# Designing a nanobody against enterobactin synthase component D

Target, enterobactin synthase component D from Bacteroidales: MPLFATYESPRRAIWQITESSEELFAHFADREKQLPALEKIKTEKRRTEWLAVRLLLKELLGEEAVIAYHPNGAPFLPDHPLSISISHTNGYAAVLLQKDKPAGIDIEYRSDRIQKIRERFLSEAENNAIDPAHTSEHLLIYWCAKETLFKLIPEEEIDFREHLHIHPFPYATTGILSISESRSPHKRTYQLRYEVNEEFVVVWEE

Starting nanobody, numbered sequentially along the chain: QVQLVESGGGLVQPGRSLRLSCAASGYTFSILYMAWYRQAPGKQRELVASILKRGYTNYADSVKGRFTISRDNGKNTVYLQMNSLKPEDTAVYYCNVDGSDYWGQGTQVTVSS

Co-folded model of the target and the binder:
């Protein structure tokens, strides 16, 4: 019920959130350290997401750790020499840790809502490459890929349509995609992995 | 039970500023996309500005450099800072979530001498 999956290379984990916040909080050894931040969270849903993320981090590190945030909202680990990426969606939370490079992971609940906004984040060429037999799933891979890349590059004011370019790939439930960016001085191409299951799509950088 | 409540409109003179806000409630998952539209009398509703979950923004050409969209994901609230207002900005302003067909009542902005 609790931990959905853990992986190596890179270290990452997913939690299926079925517990109450009280049940999740019971897993912590140093509850007093967590309580001030937890008490500021107004909804049960957000409390469970917050706690699940910290339990995932505990699982991956073997110890309870503090997550801090930069002014732009990006998380970091003040006491560990690792990059962290955090994502959560309806009923799931994901954490990925990276050594010596930025961390990127994005998880999104499957729904058709992504179809209504495809013109807002994809170029015409990218929209033409979407598999009409798997429209919502393929679009959601593209969405998660751009969200993941956004976390990996340090620049501000990224135009998802003009600056991030996903190379065409046929739809499959697992795979690798290539995505290029033209915003940073480096103008790099990244390889991202993805998985699609009945509940969600997840994309990350290895 | 989704609700969209726009506020912050009013009557102002040209060159002045207004800040609109829209609170979205009843959502159980993160909102991927928020936008401001406007509709002047006798005209079609048009996109003014949009913002994705991670803050990527887009603007209509007529408002670039004058309007700024922002969002607070913790409150599911989107804002529109409107500077250097012109009479042609007069409209009812509506927010939109995830491209849905649901619309709130909107907030009236009137720019007049």
């Amino acid at each position: 019920m609790p931990l959905f999956a853990t992986y190596e290379s890179p270290r990452r984990a997913i939690w299926q959130i079925t517990e109450s916040s009280e049940e999740l909080f019971a897993h912590f050894a140093d509850r007093e350290k967590q309580l001030p931040a937890l008490e500021k969270i107004k909804t049960e849903k957000r409390r469970t997401e917050w706690l699940a993320v910290r339990l995932l981090l505990k699982e991956l590190l073997g110890e309870e750790a503090v997550i801090a945030y930069h002014p732009n909202g990006a998380p970091f680990l003040p006491d560990h020499p690792l990059s962290i990426s955090i994502s959560h969606t309806n009923g799931y939370a994901a954490v990925l840790l990276q050594k010596d490079k930025p961390a990127g992971i994005d998880i999104e609940y499957r729904s058709d809502r992504i179809q209504k906004i495809r013109e807002r984040f994809l170029s015409e060429a990218e929209n033409n490459a979407i598999d009409p037999a798997h429209t919502s799933e393929h679009l959601l891979i593209y969405w998660c890929a751009k969200e993941t890349l956004f976390k990996l590059i340090p620049e501000e004011e990224i135009d998802f349509r003009e600056h991030l370019h996903i190379h065409p790939f046929p739809y499959a439930t697992t795979g690798i995609l290539s995505i290029s960016e033209s915003r940073s001085p480096h103008k790099r191409t990244y390889q991202l992995r993805y998985e699609v299951n009945e509940e969600f799509v997840v994309v990350w950088e290895e | 039970q989704v609700q969209l409540v726009e506020s912050g409109g009013g009557l102002v003179q040209p060159g002045r500023s207004l800040r609109l806000s829209c609170a979205a409630s009843g959502y159980t998952f993160s909102i991927l996309y928020m936008a401001w539209y406007r509709q002047a009398p006798g005209k079609q509703r048009e996109l003014v500005a949009s913002i994705l979950k991670r803050g990527y923004t887009n603007y209509a050409d007529s408002v670039k450099g004058r309007f700024t969209i922002s969002r607070d994901n913790g409150k599911n609230t989107v804002y529109l800072q409107m500077n250097s207002l012109k009479p042609e900005d007069t409209a009812v302003y509506y927010c939109n979530v995830d491209g849905s067909d649901y619309w709130g009542q909107g907030t009236q902005v009137t720019v007049s001498s």

All structures and binding outcomes described here come from computation, and none has been measured.

## The CDR3 and CDR1 loops

Q: What does D98->E do in the binder's CDR3?

A: Computed binding goes down, so the starting design remains the current lead. Aspartate forms a salt bridge with target R113, and glutamate keeps that bridge while also resting against the arginine. The contacts do not explain the loss, though the extra methylene may fit awkwardly.

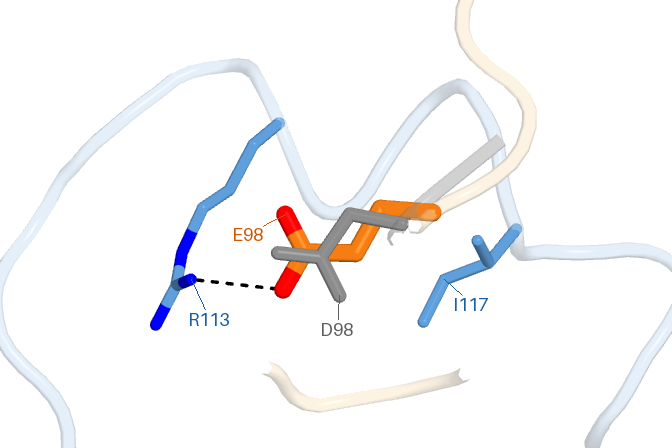
D98->E beside target R113 and I117, with the old side chain gray, the new one orange and target residues blue. Dashes in these pictures mark polar contacts in a single prediction; the text counts only contacts that most of the models share.

Q: How do F29->S, D98->Y and S100->P fare together?

A: The calculation strongly disfavors this mutant and finds no reliable placement for it. The replacements remove a ring lying against target R113 and the charge paired with that arginine, and put a rigid proline near target K116. Any of them could be responsible, and none is kept.

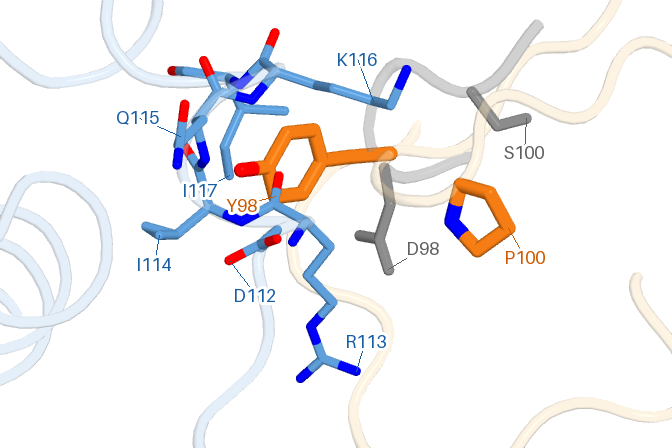
D98->Y and S100->P overlaid on the earlier design's pose, near target R113, K116 and I117.

Q: What happens with L32->M in CDR1?

A: The predicted effect is neutral, and leucine stays. It sits against target R113, I117 and W143, whereas methionine keeps the last two and trades R113 for target E108 and I114. This largely hydrophobic patch seems to accept either nonpolar chain.

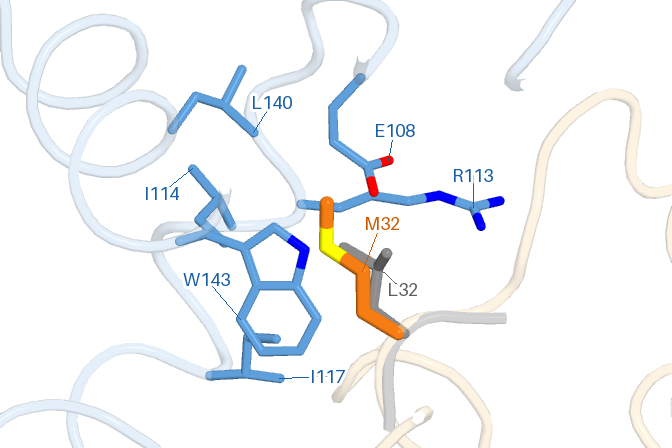
L32->M among target E108, R113, I114, I117 and W143.

Q: What comes of S30->Y?

A: The modelled interaction gets stronger, and this mutant becomes the current lead. Serine offers only a backbone hydrogen bond to target R113. Tyrosine retains it, lies against target K45, E49 and T89, and hydrogen bonds to target E49 and H88. The backbones of binder T28 and Y30 also bond to target N90, and binder F29 meets target S111. A long ring with a polar tip probably helps by reaching surface that serine cannot.

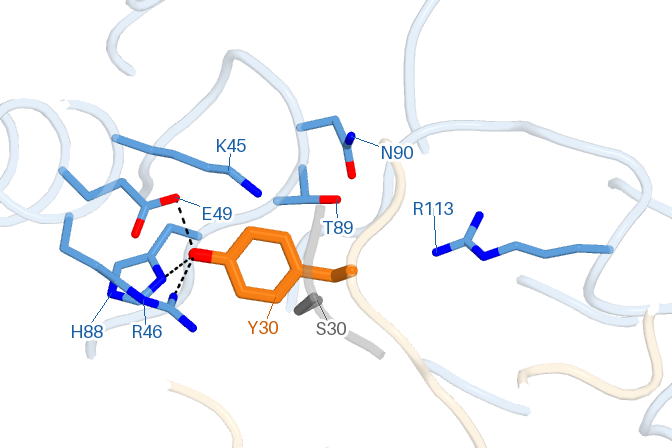
S30->Y with target K45, E49, H88, T89, N90 and R113.

Q: How does the current lead respond to D98->L?

A: The replacement is predicted to destabilize the complex severely and is dropped. No dependable bound structure emerges. Leucine resembles aspartate in shape but cannot form its salt bridge with target R113, which suggests that the charge matters here.

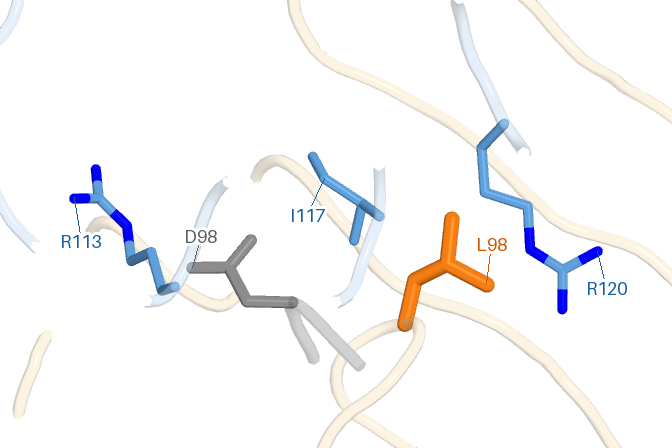
D98->L superimposed on the earlier design's pose, beside target R113, I117 and R120.

## CDR2 and its neighboring loops

Q: What is the effect of K53->L?

A: Computed binding drops sharply, so lysine is retained. Its salt bridge with target E108 disappears, and leucine only grazes target W143. Binder T28, F29 and Y30 also lose contacts, so the charge pair may help seat CDR1 as well.

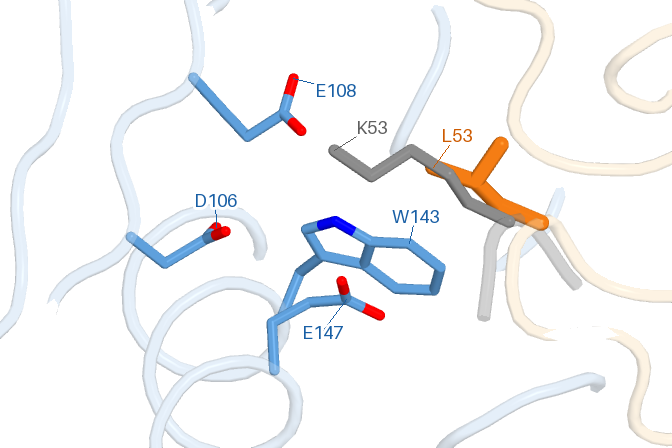
K53->L near target D106, E108, W143 and E147.

Q: What follows from combining Y33->F, Y56->H and D98->E?

A: The predicted effect is strongly negative, and the current lead stands. The mutant has no trustworthy binding geometry. Phenylalanine lacks the hydroxyl with which binder Y33 can bond to target R120, and histidine replaces a ring that engages target I158 and D159. D98->E is already disfavored alone in the starting design, but its share of this loss is unknown.

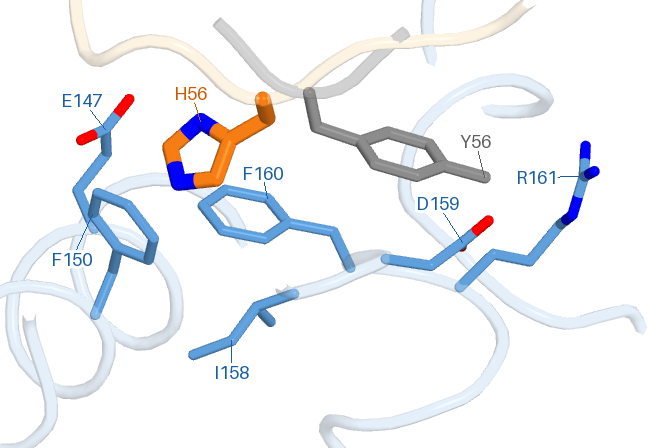
Y56->H with target F150, I158, D159 and F160.

Q: Where does Y30->K leave the design?

A: Computed binding is about level, and tyrosine stays. Lysine gives up the ring's contacts with target K45, E49 and T89, but forms a salt bridge with target E108 and bonds to the backbone of target H88. Binder K53 also gains a bridge to target E147. The new charge pairs plausibly offset the lost packing.

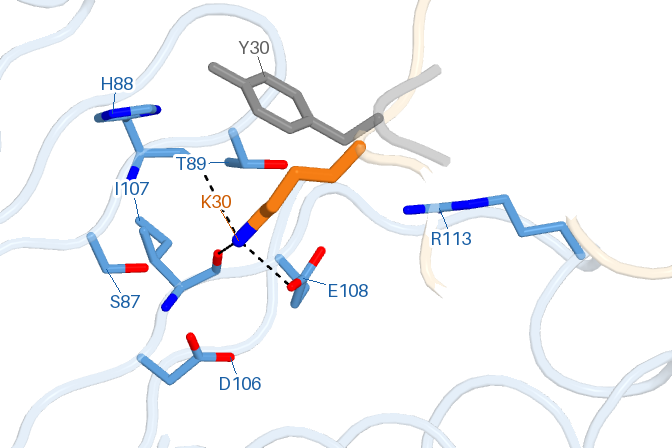
Y30->K beside target H88, T89, E108 and R113.

Q: What does Y33->D do?

A: The modelled interaction gets much weaker, and the replacement is discarded. Tyrosine lies against target I117 and R120 and hydrogen bonds to the arginine. Aspartate could in principle pair with that arginine, yet the mutant cannot be placed with confidence. An opposite charge is apparently no substitute for the ring's reach and surface.

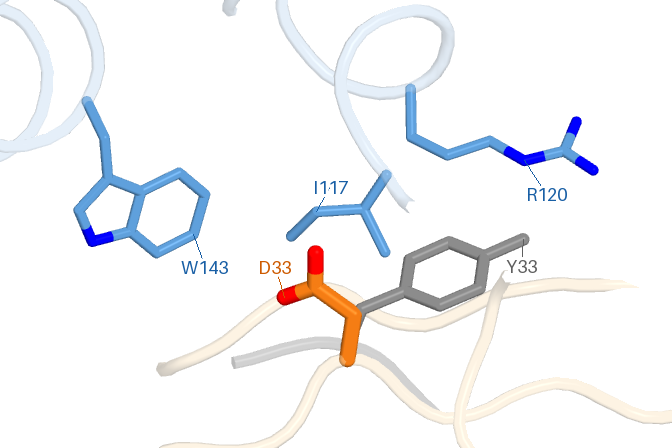
Y33->D laid over the earlier design's pose, with target I117, R120 and W143.

Q: How does a mutant carrying T28->L, Y30->H and D98->Y fare?

A: It is heavily disfavored by the calculation and set aside, with its bound position uncertain. It removes the tyrosine that reaches target E49 and H88 and the acid paired with target R113, and alters a residue whose backbone bonds to target N90. The result echoes D98->L, but no single cause is isolated.

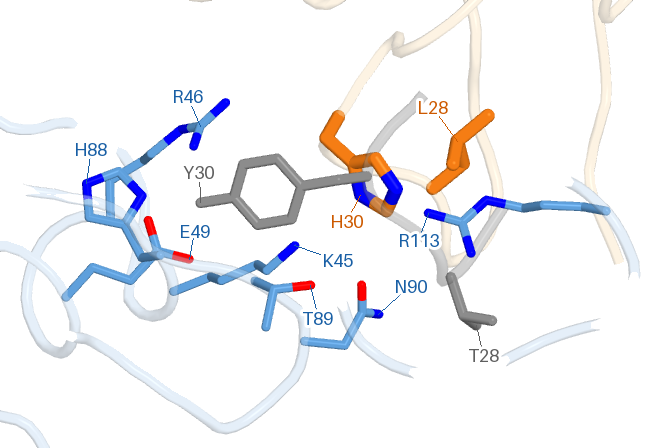
Y30->H and T28->L mapped onto the earlier design's pose, near target E49, H88, N90 and R113.

Q: What happens with Y56->R in CDR2?

A: The predicted effect is negative, leaving the current lead unchanged. Tyrosine contacts target I158 and D159 and hydrogen bonds to the latter. Arginine merely leans on that aspartate without forming a salt bridge, and binder Y30 loses its backbone bond to target N90. Placing a positive charge near an acid does not ensure that they pair.

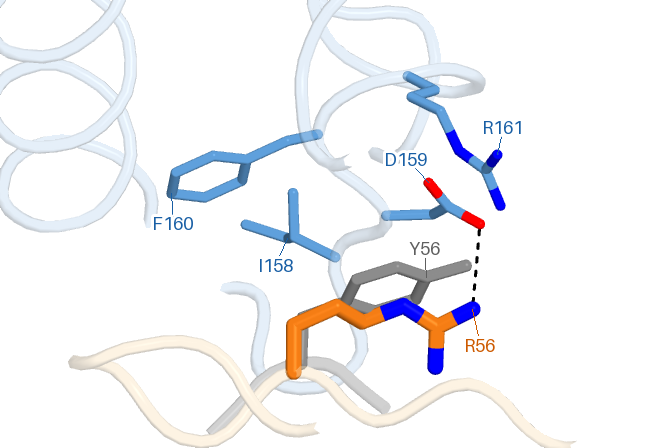
Y56->R next to target I158, D159, F160 and R161.

Q: What is the joint effect of Y30->W, L52->I and D101->M?

A: They are predicted to destabilize the complex greatly, and none is carried forward. Tryptophan lacks the tyrosine hydroxyl, isoleucine reshapes a side chain touching target W143 and F160, and methionine removes an acid near target K116. With no credible arrangement of the complex, these possible causes cannot be separated.

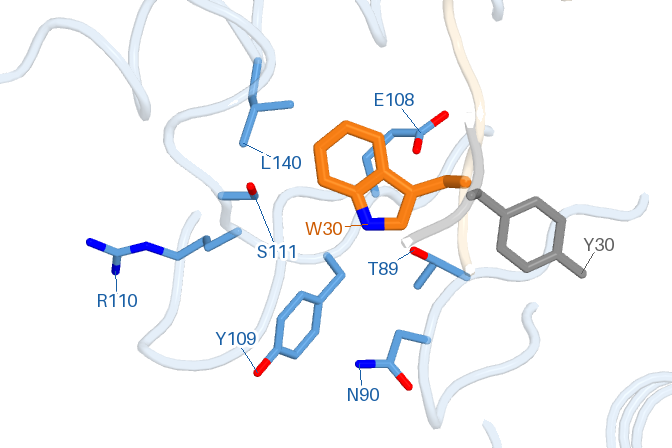
Y30->W with target T89, N90, E108, Y109 and S111.

Q: What comes of Y56->A?

A: Computed binding goes up, making this mutant the current lead. Alanine surrenders the contacts with target I158 and D159 and instead nestles against target F150 and F160. Binder L32 now touches target E108, binder K53 bonds to the backbone of target H88, and binder R54 bonds to target S87, although binder Y30 leaves target K45. A small nonpolar side chain may let CDR2 settle more snugly than tyrosine or arginine allows.

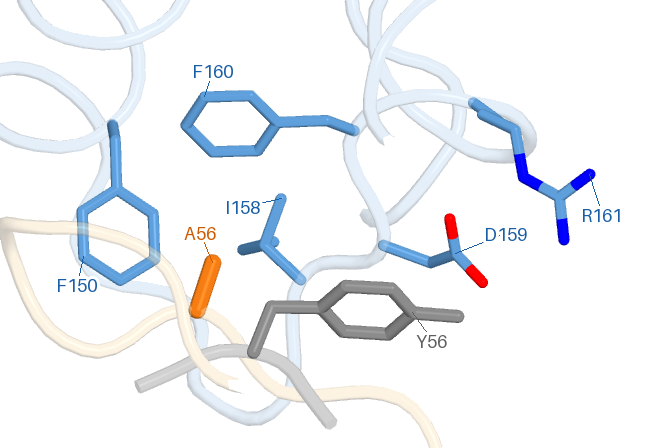
Y56->A beside target F150, I158, D159 and F160.

## Around target I117, R120 and W143

Q: How does G99->N fare in CDR3?

A: The modelled interaction is essentially unchanged, so glycine stays. Glycine only brushes target K116 and I117, while asparagine presses against both and bonds to the lysine's backbone. The added contacts bring no clear benefit, perhaps because burying a polar amide has its own cost.

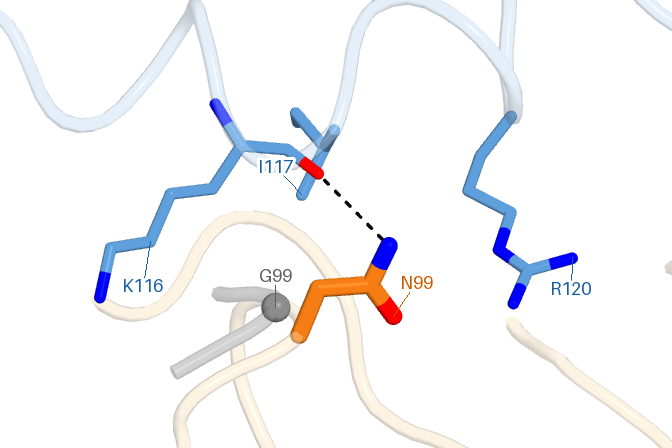
G99->N near target K116, I117 and R120.

Q: What do F29->Y, L52->F and G99->D do together?

A: The combination is favored by the calculation, and all three enter the current lead. Binder Y29 keeps the contact with target R113 and exchanges target N90 for Y109. Binder F52 holds leucine's contacts with target W143 and F160 and extends to target R120 and F121. Binder D99 rests against target I117 and forms a salt bridge with target R120.

Binder R54 also rearranges, losing its salt bridge to target E147 while bonding to the backbones of target I86 and I105. Fuller aromatic packing and the new charge pair are plausible contributors, but no replacement can be credited alone.

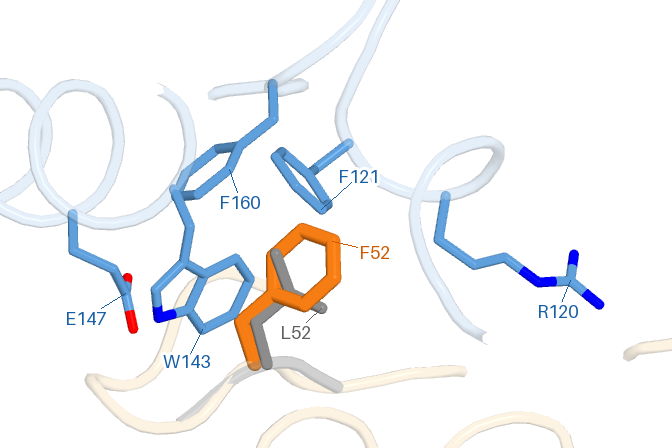
L52->F among target R120, F121, W143 and F160.

Q: What is the effect of L32->I?

A: Computed binding falls steeply, and leucine is kept. Isoleucine still meets target R113, I117 and W143 but no longer reaches target E108 or I114. Binder Y30 loses its packing with target E49, and binder F52 parts from target W143, though some hydrogen bonds appear elsewhere. Since methionine is tolerated in the starting design, branching next to the backbone may be the difficulty.

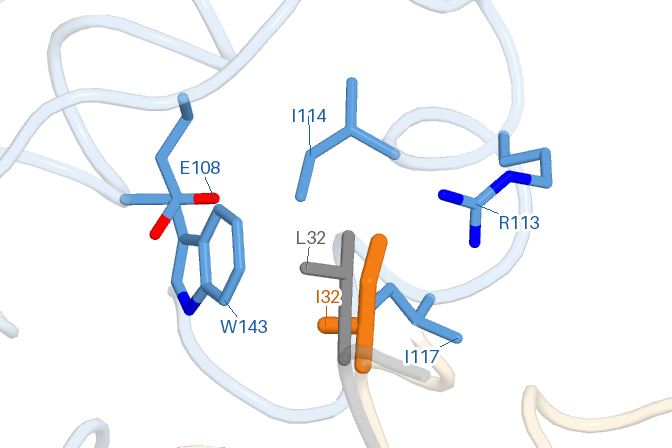
L32->I with target E108, R113, I114, I117 and W143.

Q: What does K53->A do?

A: The modelled interaction gets weaker, so lysine remains. Alanine loses both the salt bridge to target E108 and the bond to the backbone of target H88, and scarcely reaches target W143 and E147. Binder R54 also loses its bonds to target I86 and I105. As with leucine, a nonpolar residue seems poorly suited to this acidic spot.

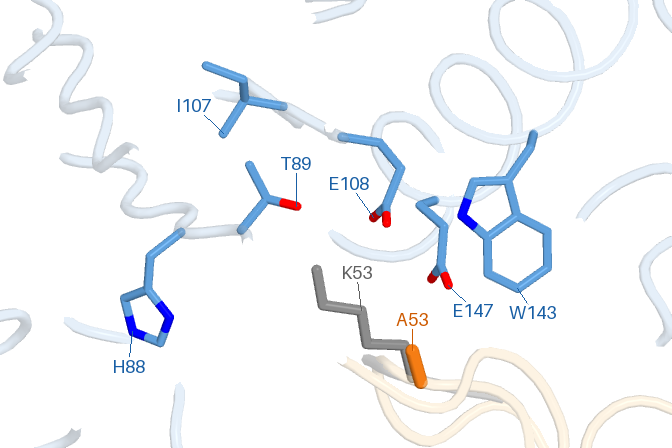
K53->A near target H88, E108, W143 and E147.

## The whole interface

The best design carries F29->Y, S30->Y, L52->F, Y56->A and G99->D. Its predicted binding is far stronger than that of the starting nanobody, and its interface is modelled with confidence.

Final sequence: QVQLVESGGGLVQPGRSLRLSCAASGYTYYILYMAWYRQAPGKQRELVASIFKRGATNYADSVKGRFTISRDNGKNTVYLQMNSLKPEDTAVYYCNVDDSDYWGQGTQVTVSS

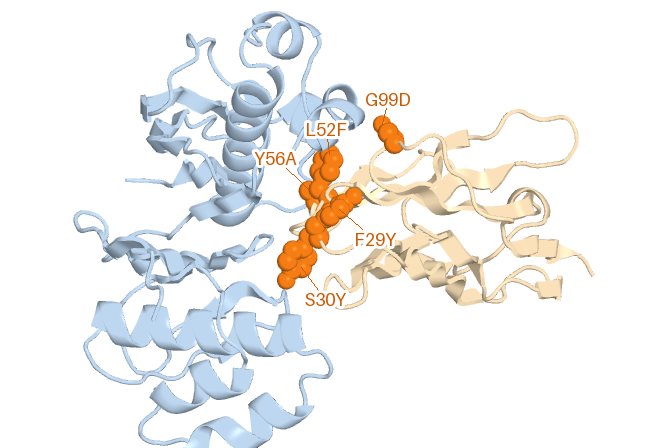
The final complex, with the target pale blue, the binder pale orange and side chains that differ from the start as orange spheres.

The predictions favor a nonpolar center bordered by well-placed charges. At the center, binder L32 covers target I114, I117 and W143, Y33 lies along target I117 and R120, and a small A56 meets target F150 and F160. Binder F52 joins the target's aromatic cluster, although it is supported only in combination with Y29 and D99.

Around this center, they favor lysine at binder position 53 to pair with target E108, and a long, polar-tipped side chain, tyrosine or lysine, at position 30. Target R120 is engaged by binder Y33, Y37 and D99, while binder R54, never varied, pairs with target D106. Aspartate is preferred at binder position 98 in every comparison, even though it is not among the final design's main contacts.

The calculations argue against nonpolar replacements for binder K53, glutamate or leucine at 98, isoleucine at 32, aspartate at 33 and arginine at 56.